User: The target is a carrier domain-containing protein from Corynebacterium.

Target sequence: MSAANPPLSPQIFADELHTRVATAIGIPADTLETDADLTDLGLDSVRIIDIVEWARRQGWDAEFADLIEDPTLDAWVDAFEESDE

Starting nanobody, numbered sequentially along the chain: EVQLVESGGGVVQPGGSLRLSCAASGFTIGSYDMYWYRQAAGIERELIASIGVGGKRYYADSVKGRFTISRDNSENTMYLQMNSLRAEDTGLYYCVKLELDYEDPVDFELVWGQGTLVTVSS

Structure prediction before any mutation:
């Protein structure tokens, strides 16, 4: 898959991801800790699939297995920063 | 037109095996992440396995070690090999593909097959 847009900066990626995940779980974004286990907080597989595809459009060539391995905002942002930057 | 057709379900005894197939048309199966879901009566659909474009595989803990996802790009078909089947594996099995609305990236649409029924009973 080719990126259609230039990659987001890591800070913008982190902010947008934070908002997306908080919305998907149904909690206020300011209550979502970046090291919390997102599956414990109720992030289901359908929402993770959506996040995978969104992340791929931001330039992170992610797969479901990558996200579920360590399902935290911190881990996902770190992986984005490491994807060929 | 995108279509997914599951097959290979049936009735088996505990400990038995089945191989499910998901024939894809309207797209190239190897160009997309693909997913197997199952749904038992009275329970929400559960993701049990996935295979990414890059070939990484995921399995739910409930099936890990017993189920194997694979695909054959020349036949445009995904498979789920199910071994050591248990009564709790009974349910409808769906193959699934994500279809994104490019003009509204917060909307996505899962494309589901019709499902193939697996019944594990003695």
């Amino acid at each position: 898959m080719s990126a259609a847009n230039p990659p987001l900066s890591p800070q913008i990626f982190a902010d947008e991801l934070h908002t997306r995940v908080a919305t998907a779980i149904g909690i206020p974004a300011d209550t979502l800790e970046t090291d919390a286990d997102l599956t414990d907080l109720g992030l289901d597989s359908v929402r993770i699939i959506d996040i995978v595809e969104w992340a791929r459009r931001q330039g992170w060539d992610a797969e479901f297995a990558d996200l579920i391995e360590d399902p935290t905002l911190d881990a996902w942002v770190d992986a984005f920063e490491e994807s060929d930057e | 037109e995108v279509q997914l057709v599951e097959s290979g379900g049936g009735v088996v005894q505990p400990g038995g095996s089945l191989r499910l197939s998901c024939a894809a048309s309207g797209f190239t199966i190897g160009s997309y992440d693909m997913y197997w879901y199952r749904q038992a009566a009275g329970i929400e659909r559960e993701l049990i396995a996935s295979i990414g474009v890059g070939g990484k595989r995921y399995y739910a803990d409930s099936v890990k070690g017993r189920f194997t996802i694979s695909r054959d790009n020349s036949e445009n078909t995904m498979y789920l090999q199910m071994n050591s089947l248990r009564a709790e594996d009974t349910g409808l099995y769906y193959c699934v593909k994500l279809e994104l609305d490019y003009e509204d990236p917060v909307d996505f649409e899962l494309v589901w097959g019709q499902g193939t029924l697996v019944t594990v009973s003695s």

Reply: All structures and outcomes here are computed predictions, not measurements.

User: The first trial is Leu98→Phe in the binder's CDR3, where leucine rests against the target's Ile49 and Glu53. Is binding up, down or flat?

Reply: Up, by prediction, so this becomes the baseline. Phenylalanine touches the same residues, and the contacts alone don't explain the gain.

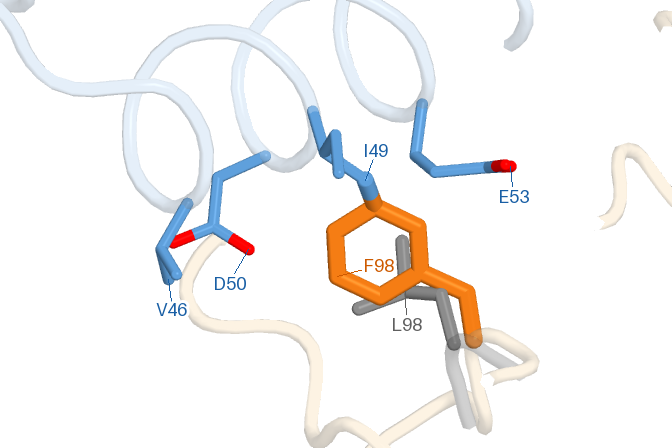
Leu98→Phe, with the old side chain gray, the new one orange, and target Val46, Ile49, Asp50 and Glu53 blue. These views use one predicted model apiece and draw its polar contacts as dashes; the description keeps to bonds found in a majority of the models.

User: What happens to binding with Leu110→Phe? This CDR3 leucine contacts target Val46.

Reply: Predicted binding decreases, so Leu110 stays. The ring reaches target Ile49 as well as Val46, but may fit this hydrophobic patch less comfortably.

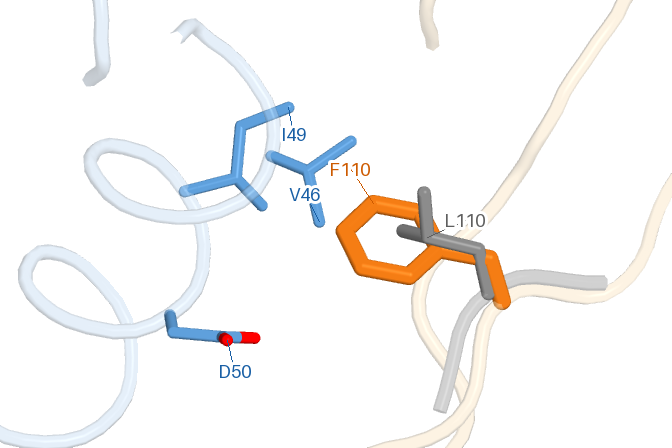
Leu110→Phe beside target Val46, Ile49 and Asp50.

User: CDR2's Gly52 only grazes target Glu63. Does Gly52→Pro disrupt association?

Reply: Yes, modelled association is weakened. Proline brushes target Arg56, while binder Gly54 loses its backbone hydrogen bond to Glu63 and binder Tyr35 leaves target Phe64. The rigid ring probably reshapes the loop.

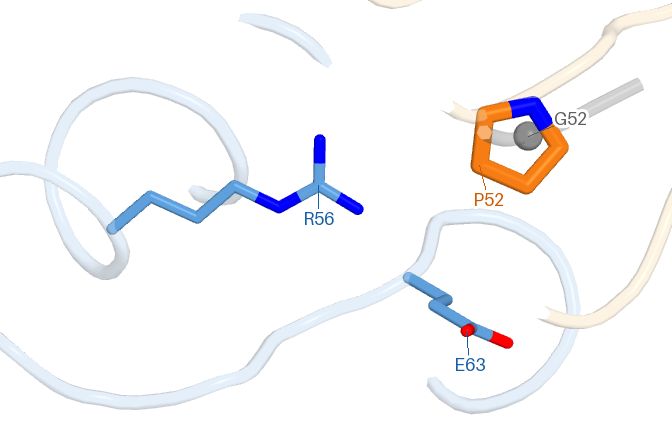
Gly52→Pro with target Arg56 and Glu63.

User: The backbone of CDR3's Pro105 hydrogen-bonds to target Arg57. Up, down or flat after Pro105→Leu?

Reply: Roughly flat in the prediction, and the baseline keeps proline. Leucine makes no lasting target contact, suggesting that the bond contributes little.

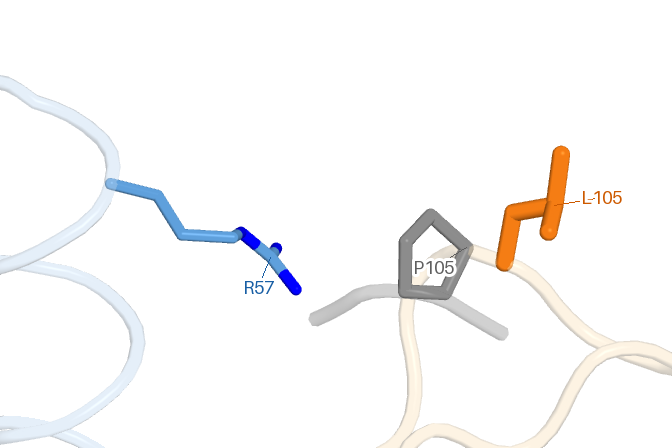
Pro105→Leu with target Arg57.

User: CDR1's Tyr35 lies against target Ile49 and Phe64. What does Tyr35→Asp do to binding?

Reply: Binding is predicted to fall sharply. The variant cannot be placed reliably on the target, plausibly because a short, charged side chain suits those hydrophobic residues poorly.

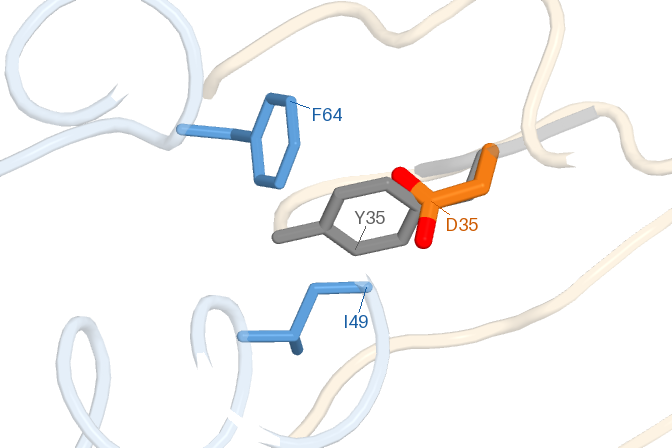
Tyr35→Asp laid onto the baseline's pose, with target Ile49 and Phe64.

User: Does Phe98→Asn disrupt association? The binder's ring currently meets target Ile49 and Glu53.

Reply: No, computed association is about the same, and Phe98 stays. Asparagine keeps Glu53 but loses Ile49. Its polar amide may suit the acidic neighbour enough to compensate.

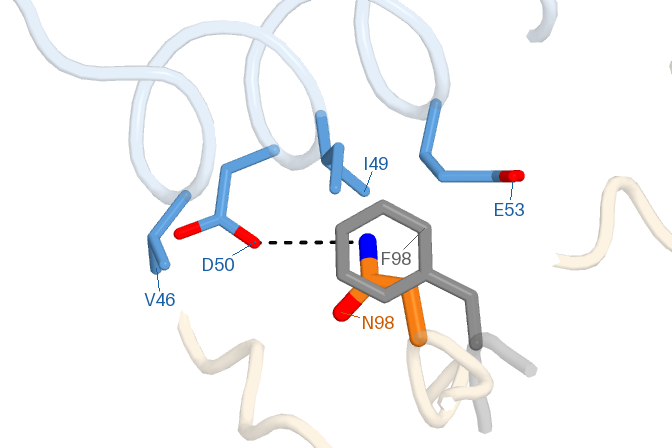
Phe98→Asn among target Val46, Ile49, Asp50 and Glu53.

User: Up, down or flat with Gly54→Ser in CDR2? Glycine's backbone hydrogen-bonds to target Glu63.

Reply: Predicted binding is up, and Ser54 joins the baseline. It keeps the backbone bond and adds one from its hydroxyl, a good partner for a carboxylate. Another backbone bond to Glu63 shifts from binder Lys56 to Val53. The loop probably holds the glutamate more securely.

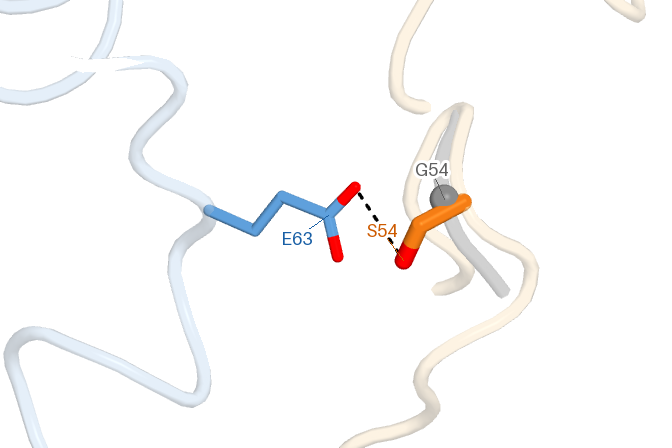
Gly54→Ser beside target Glu63.

User: Suppose I introduce Gly52→Tyr, where the binder just brushes target Glu63. What happens?

Reply: Expected binding decreases greatly, and no dependable bound arrangement emerges. There may be no room for a ring, or the loop may need glycine's flexibility.

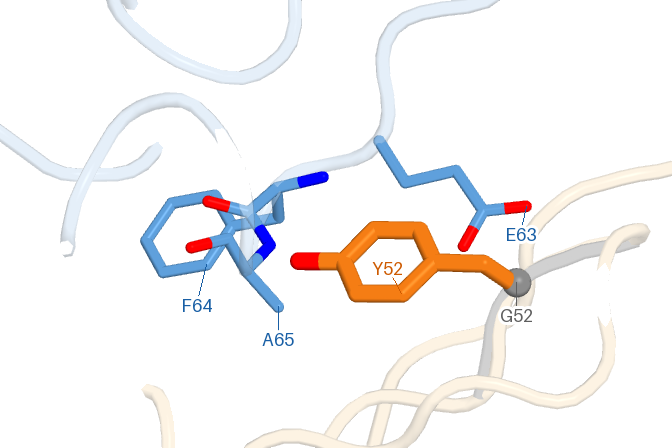
Gly52→Tyr superimposed on the baseline's pose, with target Glu63, Phe64 and Ala65.

User: Does Tyr35→Thr, replacing the binder's ring against target Ile49 and Phe64, disrupt association?

Reply: Yes, severely, according to the prediction, which leaves the binder's placement uncertain. Threonine is uncharged but probably too short to cover that patch.

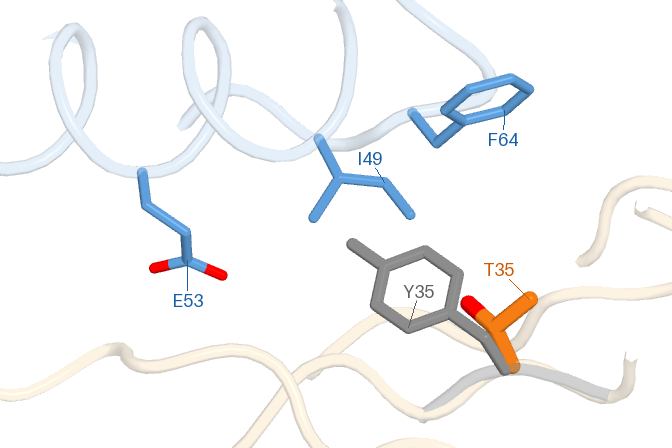
Tyr35→Thr laid onto the baseline's pose, with target Ile49, Glu53 and Phe64.

User: CDR2's Tyr58 sits on target Phe64, Ala65 and Ile68. Up, down or flat after Tyr58→Leu?

Reply: Far down in the prediction, with no trustworthy structure for the complex. Leucine is hydrophobic, so the loss suggests that tyrosine's reach or flat face matters.

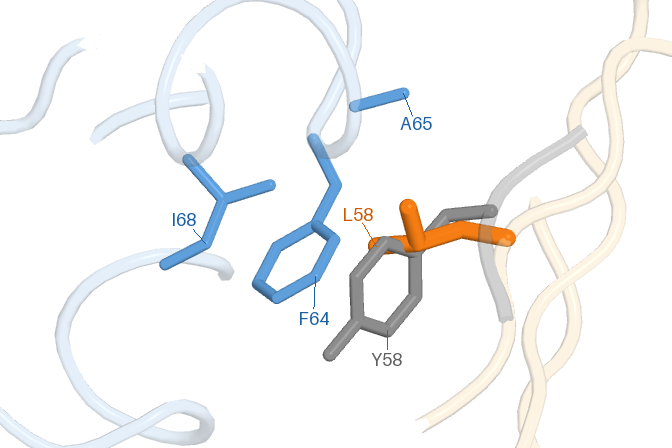
Tyr58→Leu with target Phe64, Ala65 and Ile68.

User: In the present baseline, binder Phe98 leans on target Glu53. What happens with Phe98→Leu?

Reply: Modelled binding decreases, so Phe98 remains. Leucine touches target Ile49 and Glu53, and binder Leu100 also meets Glu53. The result agrees with the first trial, though again the contacts don't account for it.

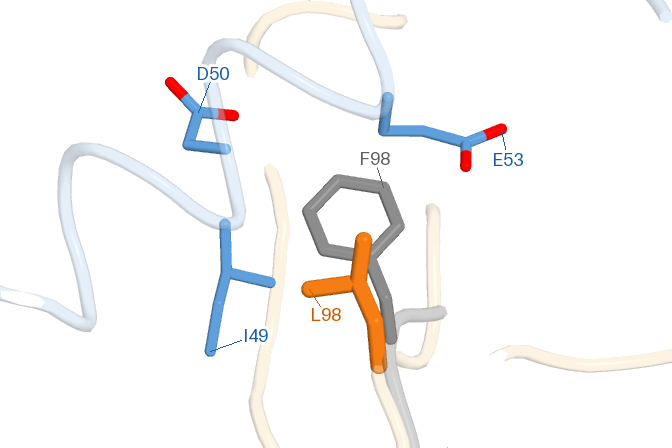
Phe98→Leu beside target Ile49, Asp50 and Glu53.

User: CDR1's Ile29 has no consistent contact with the target. Does Ile29→Phe disrupt association?

Reply: No, association is predicted to improve, and Phe29 enters the baseline. It also stays off the target, but binder Phe98 gains contact with target Ile49 and Asp50. Altered packing inside the nanobody may position the loops better.

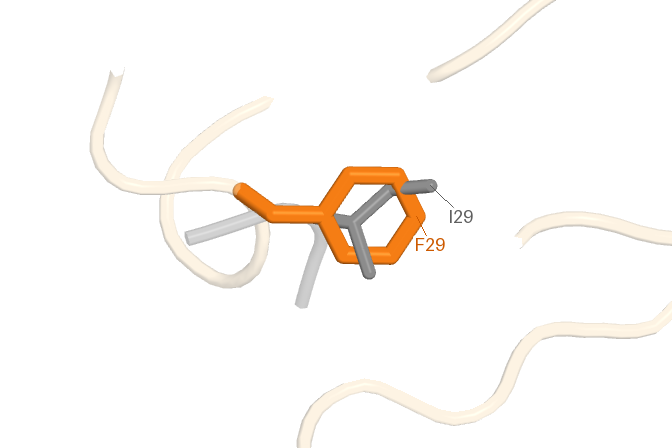
Ile29→Phe, with no target residue near enough to draw.

User: Up, down or flat for Tyr35→Trp, at the binder's contact with target Ile49 and Phe64?

Reply: Computed binding is steeply down. Tryptophan keeps both contacts, but binder Val53 and Ser54 lose their backbone bonds to target Glu63, which binder Lys56 now touches. The larger ring may push CDR2 out of alignment.

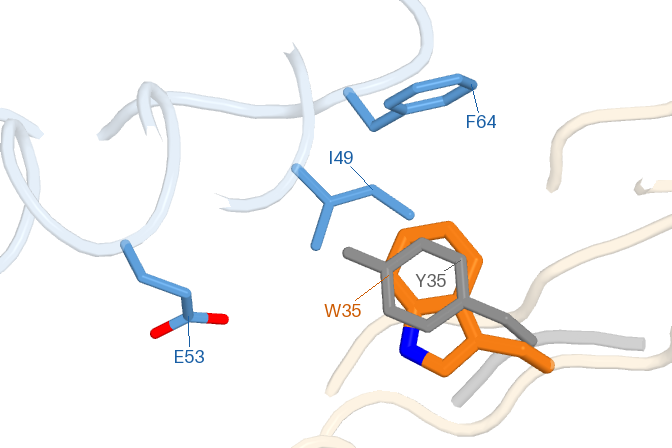
Tyr35→Trp with target Ile49, Glu53 and Phe64.

User: What happens to binding with Gly52→Asp, at the binder's glancing contact with target Glu63?

Reply: It decreases heavily in the prediction, and the bound position is unresolved. Repulsion from Glu63 could contribute, but since proline and tyrosine also fare worse, size or backbone freedom is the likelier common cause.

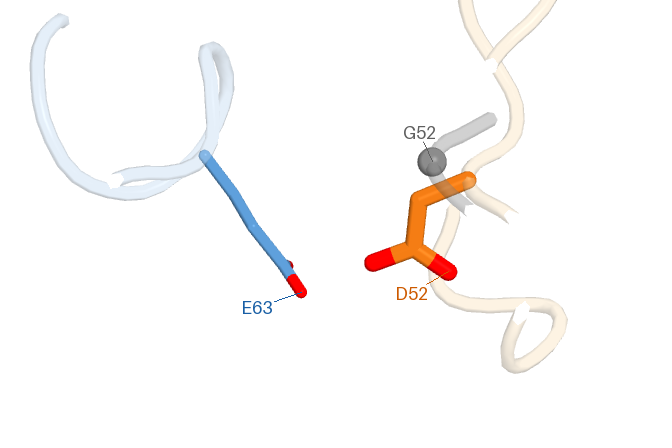
Gly52→Asp with target Glu63.

User: Binder Leu110 rests on target Val46. Does Leu110→Asp disrupt association?

Reply: Yes, predicted association is strongly disrupted. Aspartate finds no stable target partner, and binder Phe98 loses target Asp50. A charged group is probably a poor cover for valine's nonpolar surface.

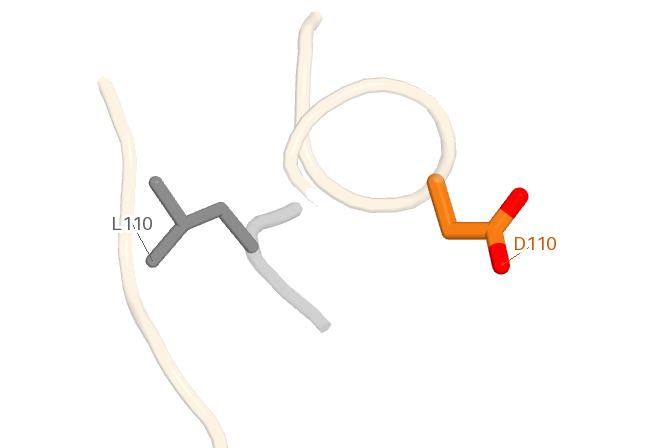
Leu110→Asp, with the old binder laid onto the new pose and no target residue near enough to draw.

User: CDR2's Lys56 touches target Ala65 and forms a salt bridge with Asp66. Up, down or flat after Lys56→Tyr?

Reply: Far down, as modelled, without a reliable placement. Tyrosine cannot make the salt bridge, and a positive charge likely matters along this acidic stretch.

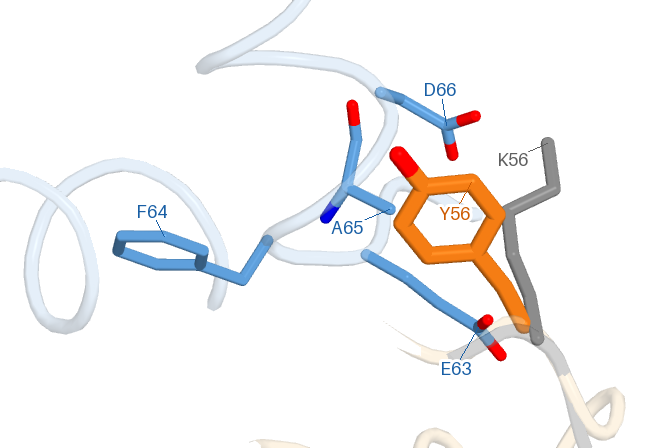
Lys56→Tyr overlaid on the baseline's pose, with target Glu63, Phe64, Ala65 and Asp66.

User: CDR2's Ser50 lightly contacts target Phe64. What happens if I introduce Ser50→Leu?

Reply: Predicted binding drops sharply, and the complex's geometry is uncertain. Although leucine suits phenylalanine chemically, it may crowd a space already bordered by binder Tyr35, Leu47 and Tyr58.

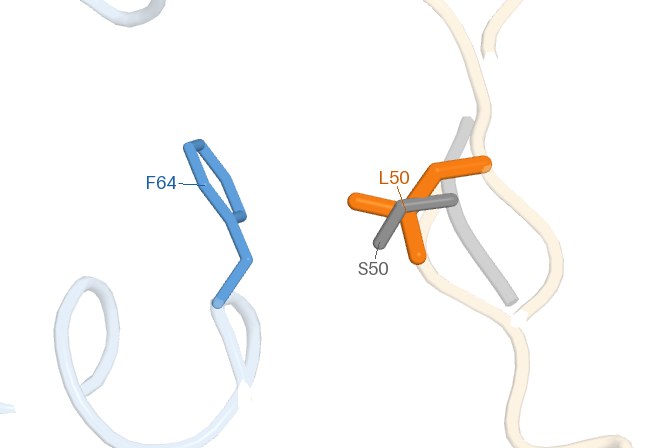
Ser50→Leu with target Phe64.

User: Binder Ser54 hydrogen-bonds to target Glu63 through both backbone and side chain. Does Ser54→Thr disrupt association?

Reply: Yes, it is expected to weaken, so serine stays. Threonine retains both bonds and also presses against Glu63. The contacts show no clear cause, though the extra methyl may sit awkwardly beside the carboxylate.

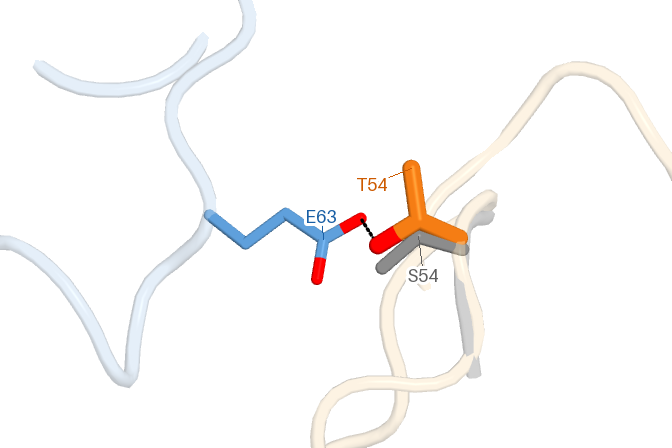
Ser54→Thr beside target Glu63.

User: Which design ranks best overall?

Reply: The one carrying Ile29→Phe + Gly54→Ser + Leu98→Phe, whose predicted binding is far better than the starting nanobody's.

Its sequence: EVQLVESGGGVVQPGGSLRLSCAASGFTFGSYDMYWYRQAAGIERELIASIGVSGKRYYADSVKGRFTISRDNSENTMYLQMNSLRAEDTGLYYCVKFELDYEDPVDFELVWGQGTLVTVSS

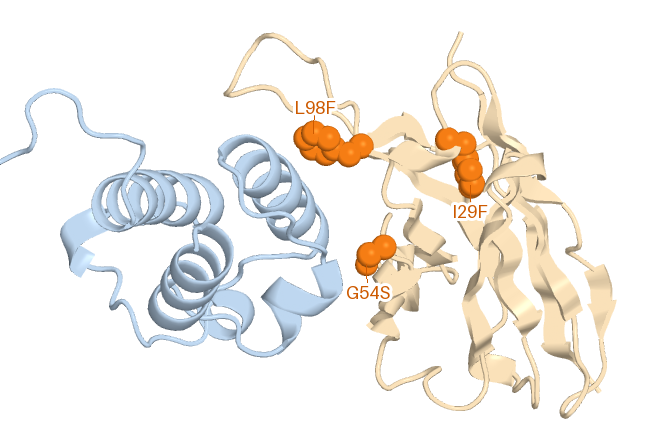
The final complex, with the target pale blue, the binder pale orange and the side chains that differ from the start as orange spheres.

User: What does this target want from a binder?

Reply: The predictions favor closely fitted cover for its hydrophobic surface. Binder Tyr35 lies on target Ile49 and Phe64, binder Tyr58 on Phe64, Ala65 and Ile68, and binder Leu110 on Val46. The binder's Tyr37, Leu47 and Phe108 also contact the target, but their importance is untested.

At the acidic edge, they favor binder Ser54 and the Val53 backbone bonding to target Glu63, and positively charged binder Lys56 pairing with target Asp66. At binder position 98, phenylalanine beats leucine, though asparagine does about as well as phenylalanine. Binder Phe29 appears to help indirectly.

They disfavor replacing the binder's Gly52, adding bulk at 50 or 54, shrinking or enlarging Tyr35, trading Tyr58 for leucine, losing the charge at 56, or putting an acid or a ring at 110. Fit seems to matter more than added contact, since several replacements touch more of the target yet are predicted to bind less well.